Engineer: The target is a regulatory protein from Candidatus Accumulibacter, and the site spans helices and adjoining loops.

Target sequence: MTASERKRAQRTRDRRAAIEAIGDEQNAPLHALLALLRRAETSEPAKRSAERAWAEIGRRYGFVTITK

Starting nanobody: QVQLVESGGGSVQAGGSLRLSCAASGSGSPPKAFGWFRQAPGKEREGVAALIVATGKTYYANSVKGRFTVSLDNAKNTVYLQMNSLKPEDTALYYCAASSDPYALMDSPSDYSYWGQGTQVTVSA

Analyst: All structures and binding outcomes here are computer predictions, not measurements. Numbering is sequential along each chain and follows no antibody scheme.

Engineer: What does T55Y+P102A+D111N do to the binder?

Analyst: In CDR2, T55 rests against target I19 and E20. In CDR3, P102 grazes target I22, while D111 touches target P45 and salt-bridges R48. Computed binding goes up sharply, making this the best design so far. Y55 lies against target R16 and I19, N111 keeps only P45, and binder I52 gains target I22. The aromatic ring may cover the helix better, though no edit is isolated.

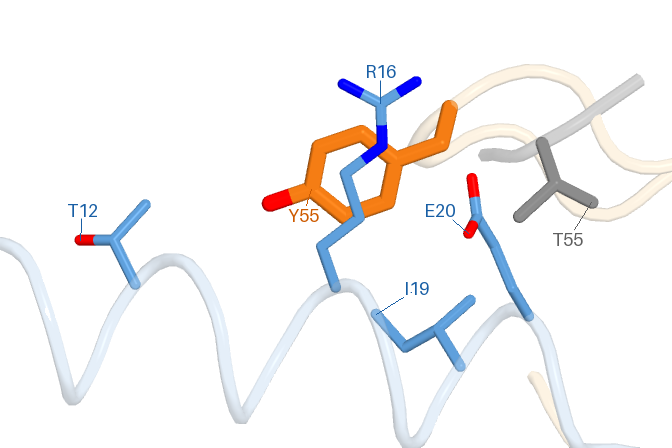
T55Y near target R16, I19 and E20, with the old side chain gray, the new orange and target residues blue. The close-ups each come from a single predicted structure, whose polar contacts are dashed; a bond that most other predictions lack is treated as absent in the text.

Engineer: Building on that, what about I52V+D101H+Y103V?

Analyst: I52 touches target I19 and I22, D101 hydrogen-bonds to target S43, and Y103 nestles among target I22, L36, R39, P45, A46 and S49. Predicted affinity falls steeply. The mutant cannot be placed reliably; valine may be too small to fill the tyrosine's space.

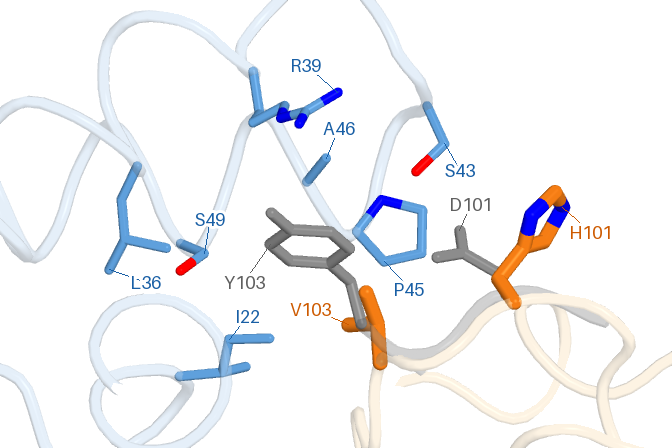
Y103V+D101H overlaid on the earlier pose, near target I22, R39 and S43.

Engineer: And I52Q+D101R+D107Y?

Analyst: I52 and D101 have those same contacts, and D107 brushes target R52. This mutant is predicted to bind far more weakly. Its placement is uncertain, but removing acidic side chains may be costly beside an arginine-rich site.

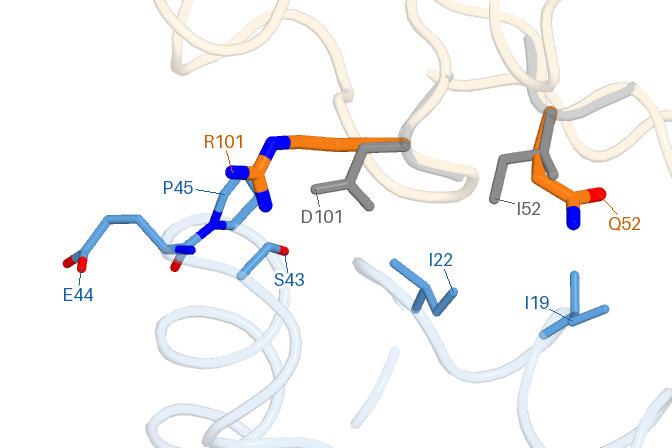
D101R+I52Q overlaid on the earlier pose, near target I19, I22 and S43.

Engineer: How does Y55L+A102S+D107E fare?

Analyst: Y55 covers target R16 and I19, while A102 and D107 skim target I22 and R52, respectively. Computed binding goes down sharply. No dependable structure emerges, though leucine might lack the flat surface that suits an arginine neighbour.

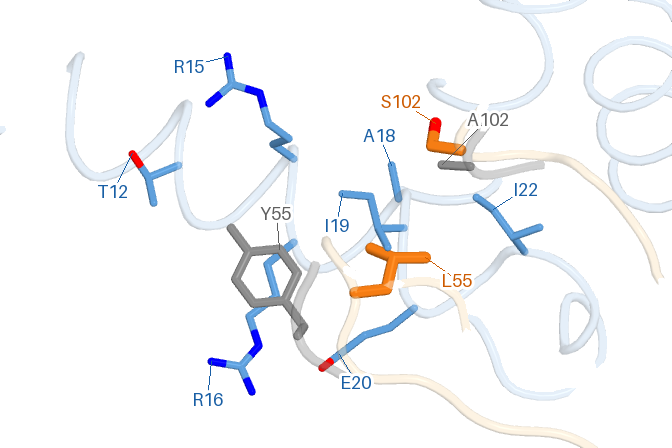
Y55L+A102S overlaid on the earlier pose, near target R16, I19 and I22.

Engineer: What about K57R+Y59A+A104E?

Analyst: K57 hydrogen-bonds to the target's E20 backbone and salt-bridges D24. Y59 hydrogen-bonds to the target's I22 backbone and touches G23, while A104 grazes target P45. The combination is predicted to diminish binding greatly. The arrangement is unresolved; alanine probably leaves the target's loop uncovered.

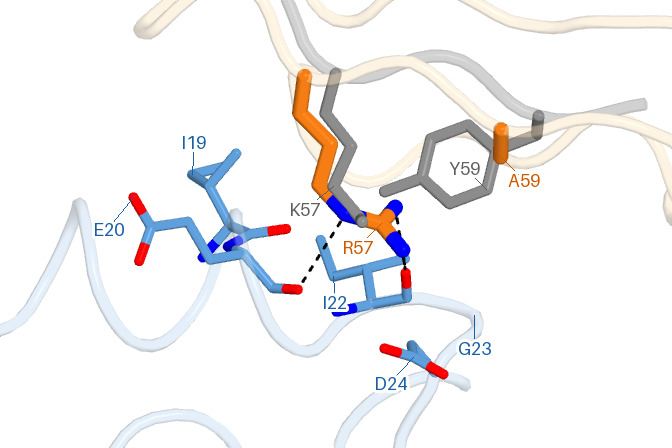
K57R+Y59A beside target E20, I22, G23 and D24.

Engineer: And I52L+Y55F+A104S?

Analyst: I52 meets target I19 and I22, Y55 meets R16 and I19, and A104 skims P45. Predicted affinity falls. F55 and S104 keep their predecessors' contacts, but L52 loses target I19, and binder K57 no longer rests against target D24. Altered branching at 52 or the missing hydroxyl at 55 could contribute.

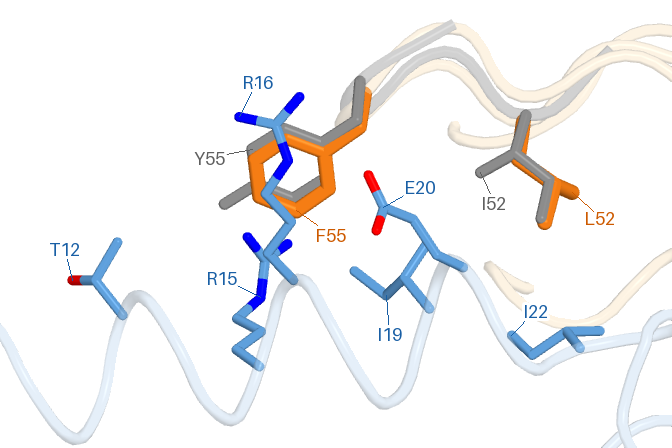
Y55F+I52L beside target R16, I19 and I22.

Engineer: What happens with Y59H+Y103V+L105M?

Analyst: Y59, Y103 and L105 all converge on target I22. Binding is predicted to be much weaker. There is no trustworthy placement, but shrinking both tyrosines plausibly opens up the cluster around that hydrophobic side chain.

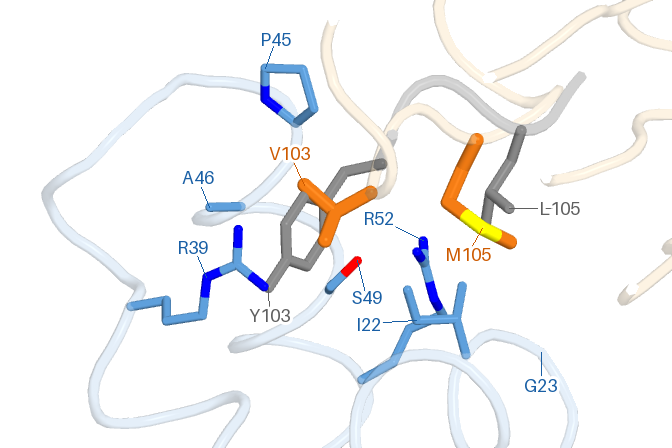
Y103V+L105M beside target I22, R39 and P45.

Engineer: How about Y55V+Y59F+D107Y?

Analyst: Y55 lies along target R16 and I19, Y59 bonds to the I22 backbone, and D107 brushes R52. Computed binding drops steeply. The geometry is uncertain, although phenylalanine lacks the hydroxyl that probably makes that backbone bond.

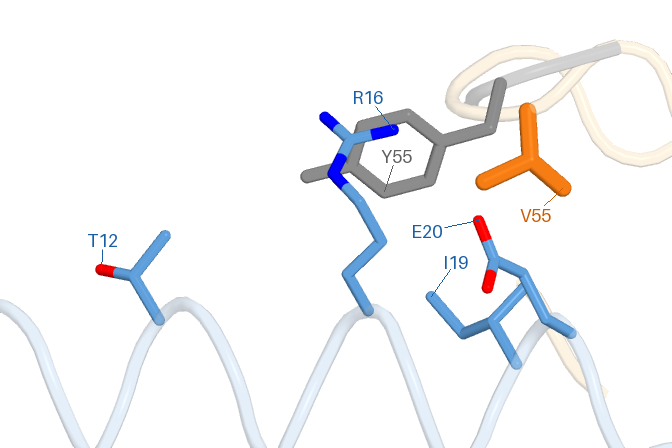
Y55V beside target R16, I19 and E20.

Engineer: And A54L+Y55W+Y59L?

Analyst: A54 and Y55 share target I19, and Y59 covers target I22 and G23. Predicted affinity falls a long way. The binder shifts: L54 meets target E41, W55 meets target A40, A50 and W54, and L59 meets target F63. The added bulk may not fit the original site.

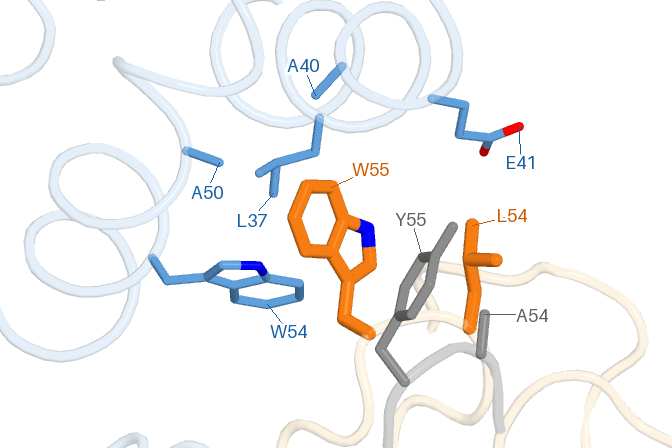
Y55W+A54L near target A40, E41, A50 and W54, with the old binder overlaid on the new pose.

Engineer: What does Y55T+Y103F+N111D give?

Analyst: Y55 touches target R16 and I19, Y103 reaches from I22 across to S49, and N111 touches P45. The mutant is predicted to bind much more weakly. D111 regains its salt bridge to target R48, but T55 trades target R16 for E20, F103 loses target S49, and binder K32 nears the likewise positive target R15. The bridge apparently cannot compensate.

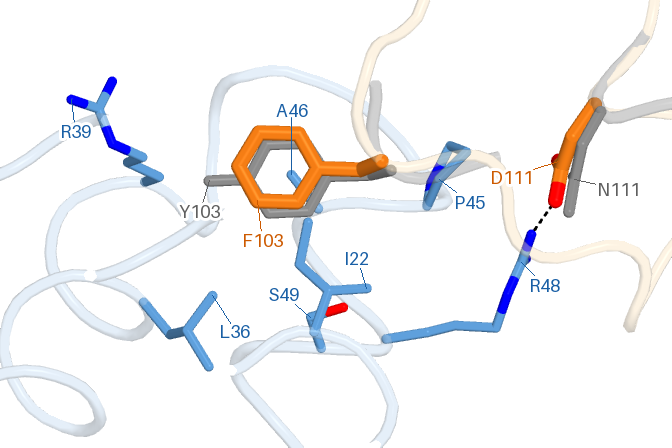
Y103F+N111D beside target R39, P45, R48 and S49.

Engineer: What about A54K+A102P+L105N?

Analyst: A54 touches target I19, while A102 grazes target I22 and L105 leans on it. Predicted affinity rises, and this becomes the best design so far. N105 and the Y103 backbone both hydrogen-bond to target S49, and Y103 gains target I19. K54 keeps I19 but sits near the positive target R15, and binder Y59 loses its backbone bond. The new bonds, perhaps with proline stiffening CDR3, may outweigh those costs.

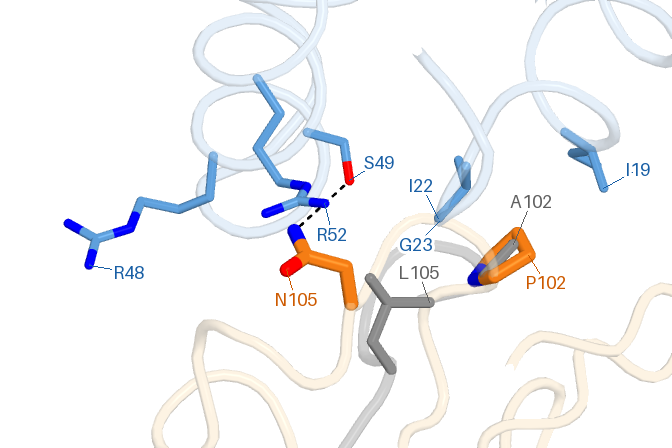
L105N+A102P beside target I19, I22 and S49.

Engineer: From that design, how does Y55Q+Y59R+N111D fare?

Analyst: Y55 covers target R16 and I19, Y59 covers I22 and G23, and N111 touches P45. Computed binding goes down greatly. Hydrogen bonds form to target R16, G23 and R52, plus a salt bridge to R48. However, binder positions 52 and 59 lose I22, K54 loses I19, and K57 loses its D24 bridge. Extra polar contacts seem a poor exchange for these.

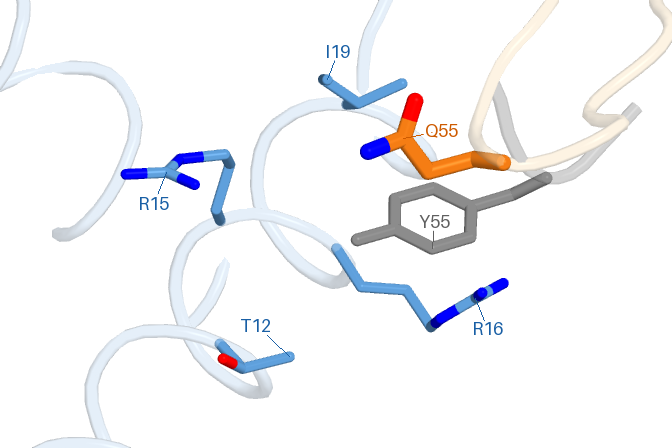
Y55Q beside target R15, R16 and I19.

Engineer: And I52N+K54L+Y55S?

Analyst: I52, K54 and Y55 surround target I19. These edits are predicted to diminish binding severely. No reliable complex emerges, but small polar residues at 52 and 55 would probably shield that isoleucine poorly.

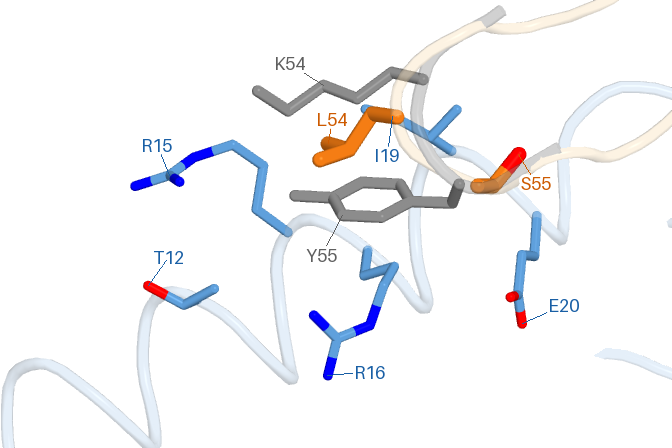
Y55S+K54L beside target R15, R16 and I19.

Engineer: What happens with T58S+D101L+N111K?

Analyst: T58 skims target D24, D101 bonds to target S43, and both D101 and N111 touch target P45. Predicted affinity plunges. The new contacts are unknown, but leucine cannot make that side-chain bond, and lysine may repel target R48.

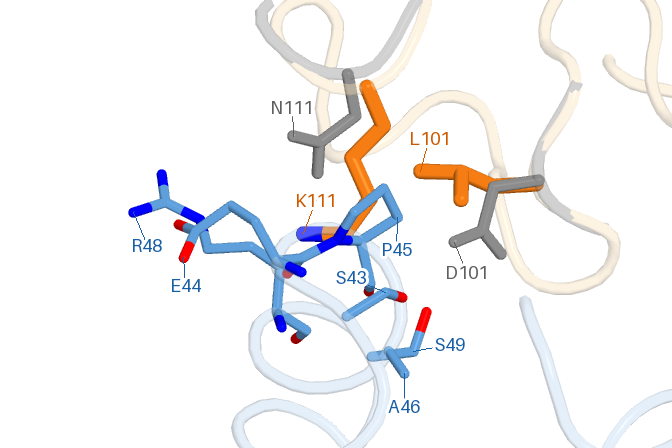
D101L+N111K overlaid on the earlier pose, near target S43, P45 and R48.

Engineer: How about Y55R+P102G+Y103L?

Analyst: Y55 rests on target R16 and I19, P102 brushes I19 and I22, and Y103 fills its niche, hydrogen-bonding to R39 and S49. Far weaker binding is predicted. With the placement doubtful, charge repulsion from R16, a floppier loop and lost aromatic surface are only possibilities.

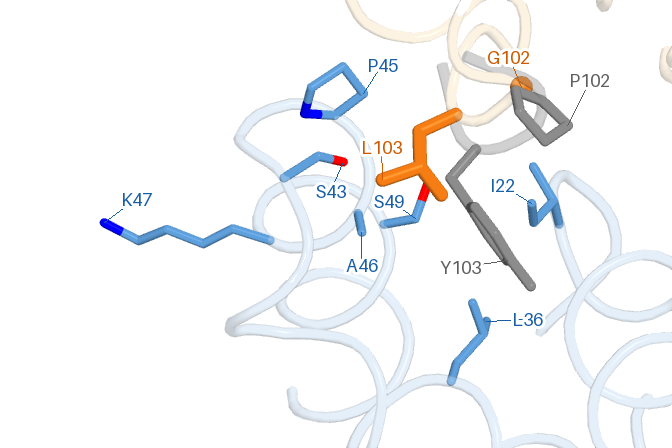
Y103L+P102G overlaid on the earlier pose, near target I22, L36 and P45.

Engineer: And K54R+K57F+D107G?

Analyst: K54 sits by target R15 and I19, while K57 and D107 salt-bridge target D24 and R52, respectively. Computed binding goes down heavily. The structure is unsettled, but neither phenylalanine nor glycine can form those bridges, which likely matters.

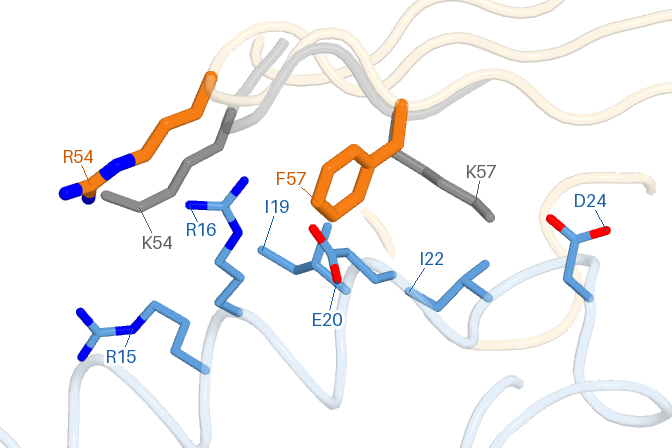
K57F+K54R overlaid on the earlier pose, near target R15, E20 and D24.

Engineer: What does Y55T+Y103F+N111D do on this background?

Analyst: Y55 and N111 still touch target R16, I19 and P45 between them, and Y103 now bonds to target R39 and S49. Predicted affinity again falls sharply. This time no credible placement emerges; losing the ring at 55 and the hydroxyl at 103 may both contribute.

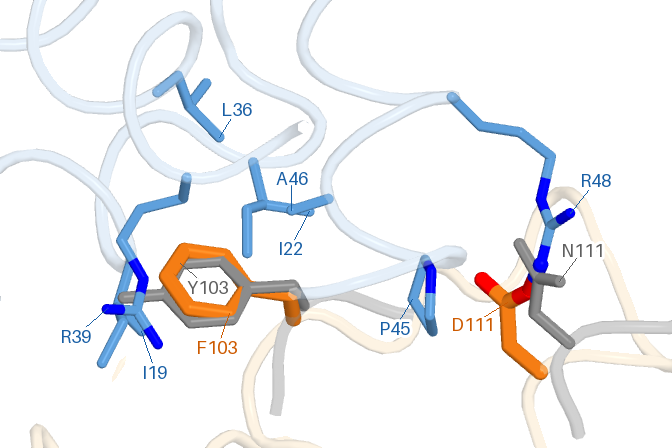
Y103F+N111D beside target I22, R39, P45 and R48.

Engineer: Which design is best overall?

Analyst: The one carrying A54K+T55Y+L105N+D111N, with position 102 back to proline. It is predicted to bind far more tightly than the start, with a confidently modelled interface.

Its sequence: QVQLVESGGGSVQAGGSLRLSCAASGSGSPPKAFGWFRQAPGKEREGVAALIVKYGKTYYANSVKGRFTVSLDNAKNTVYLQMNSLKPEDTALYYCAASSDPYANMDSPSNYSYWGQGTQVTVSA

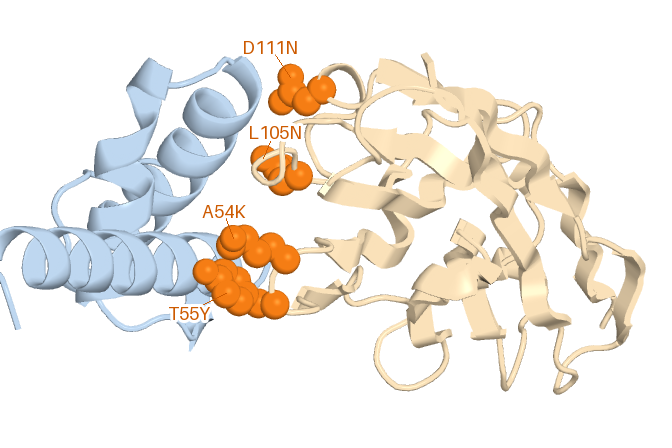
The whole final complex, with the target pale blue, the binder pale orange and side chains that differ from the start as orange spheres.

Engineer: So what does this target want from a binder?

Analyst: The edits come in groups, so individual roles are inferred. The predictions favor covering target I19 and I22 with hydrophobic and aromatic side chains: isoleucine at binder position 52 and tyrosines at 55, 59 and 103, with Y103 also reaching target L36, R39 and P45.

Around that core they favor matched polar partners: binder K57 for target E20 and D24, D101 for S43, N105 for S49 and D107 for R52, with neutral N111 against P45. They disfavor combinations that shrink the tyrosines, crowd 54 and 55 with leucine and tryptophan, strip the charges at 57, 101 or 107, or gain polar contacts at the expense of covering the target's isoleucines.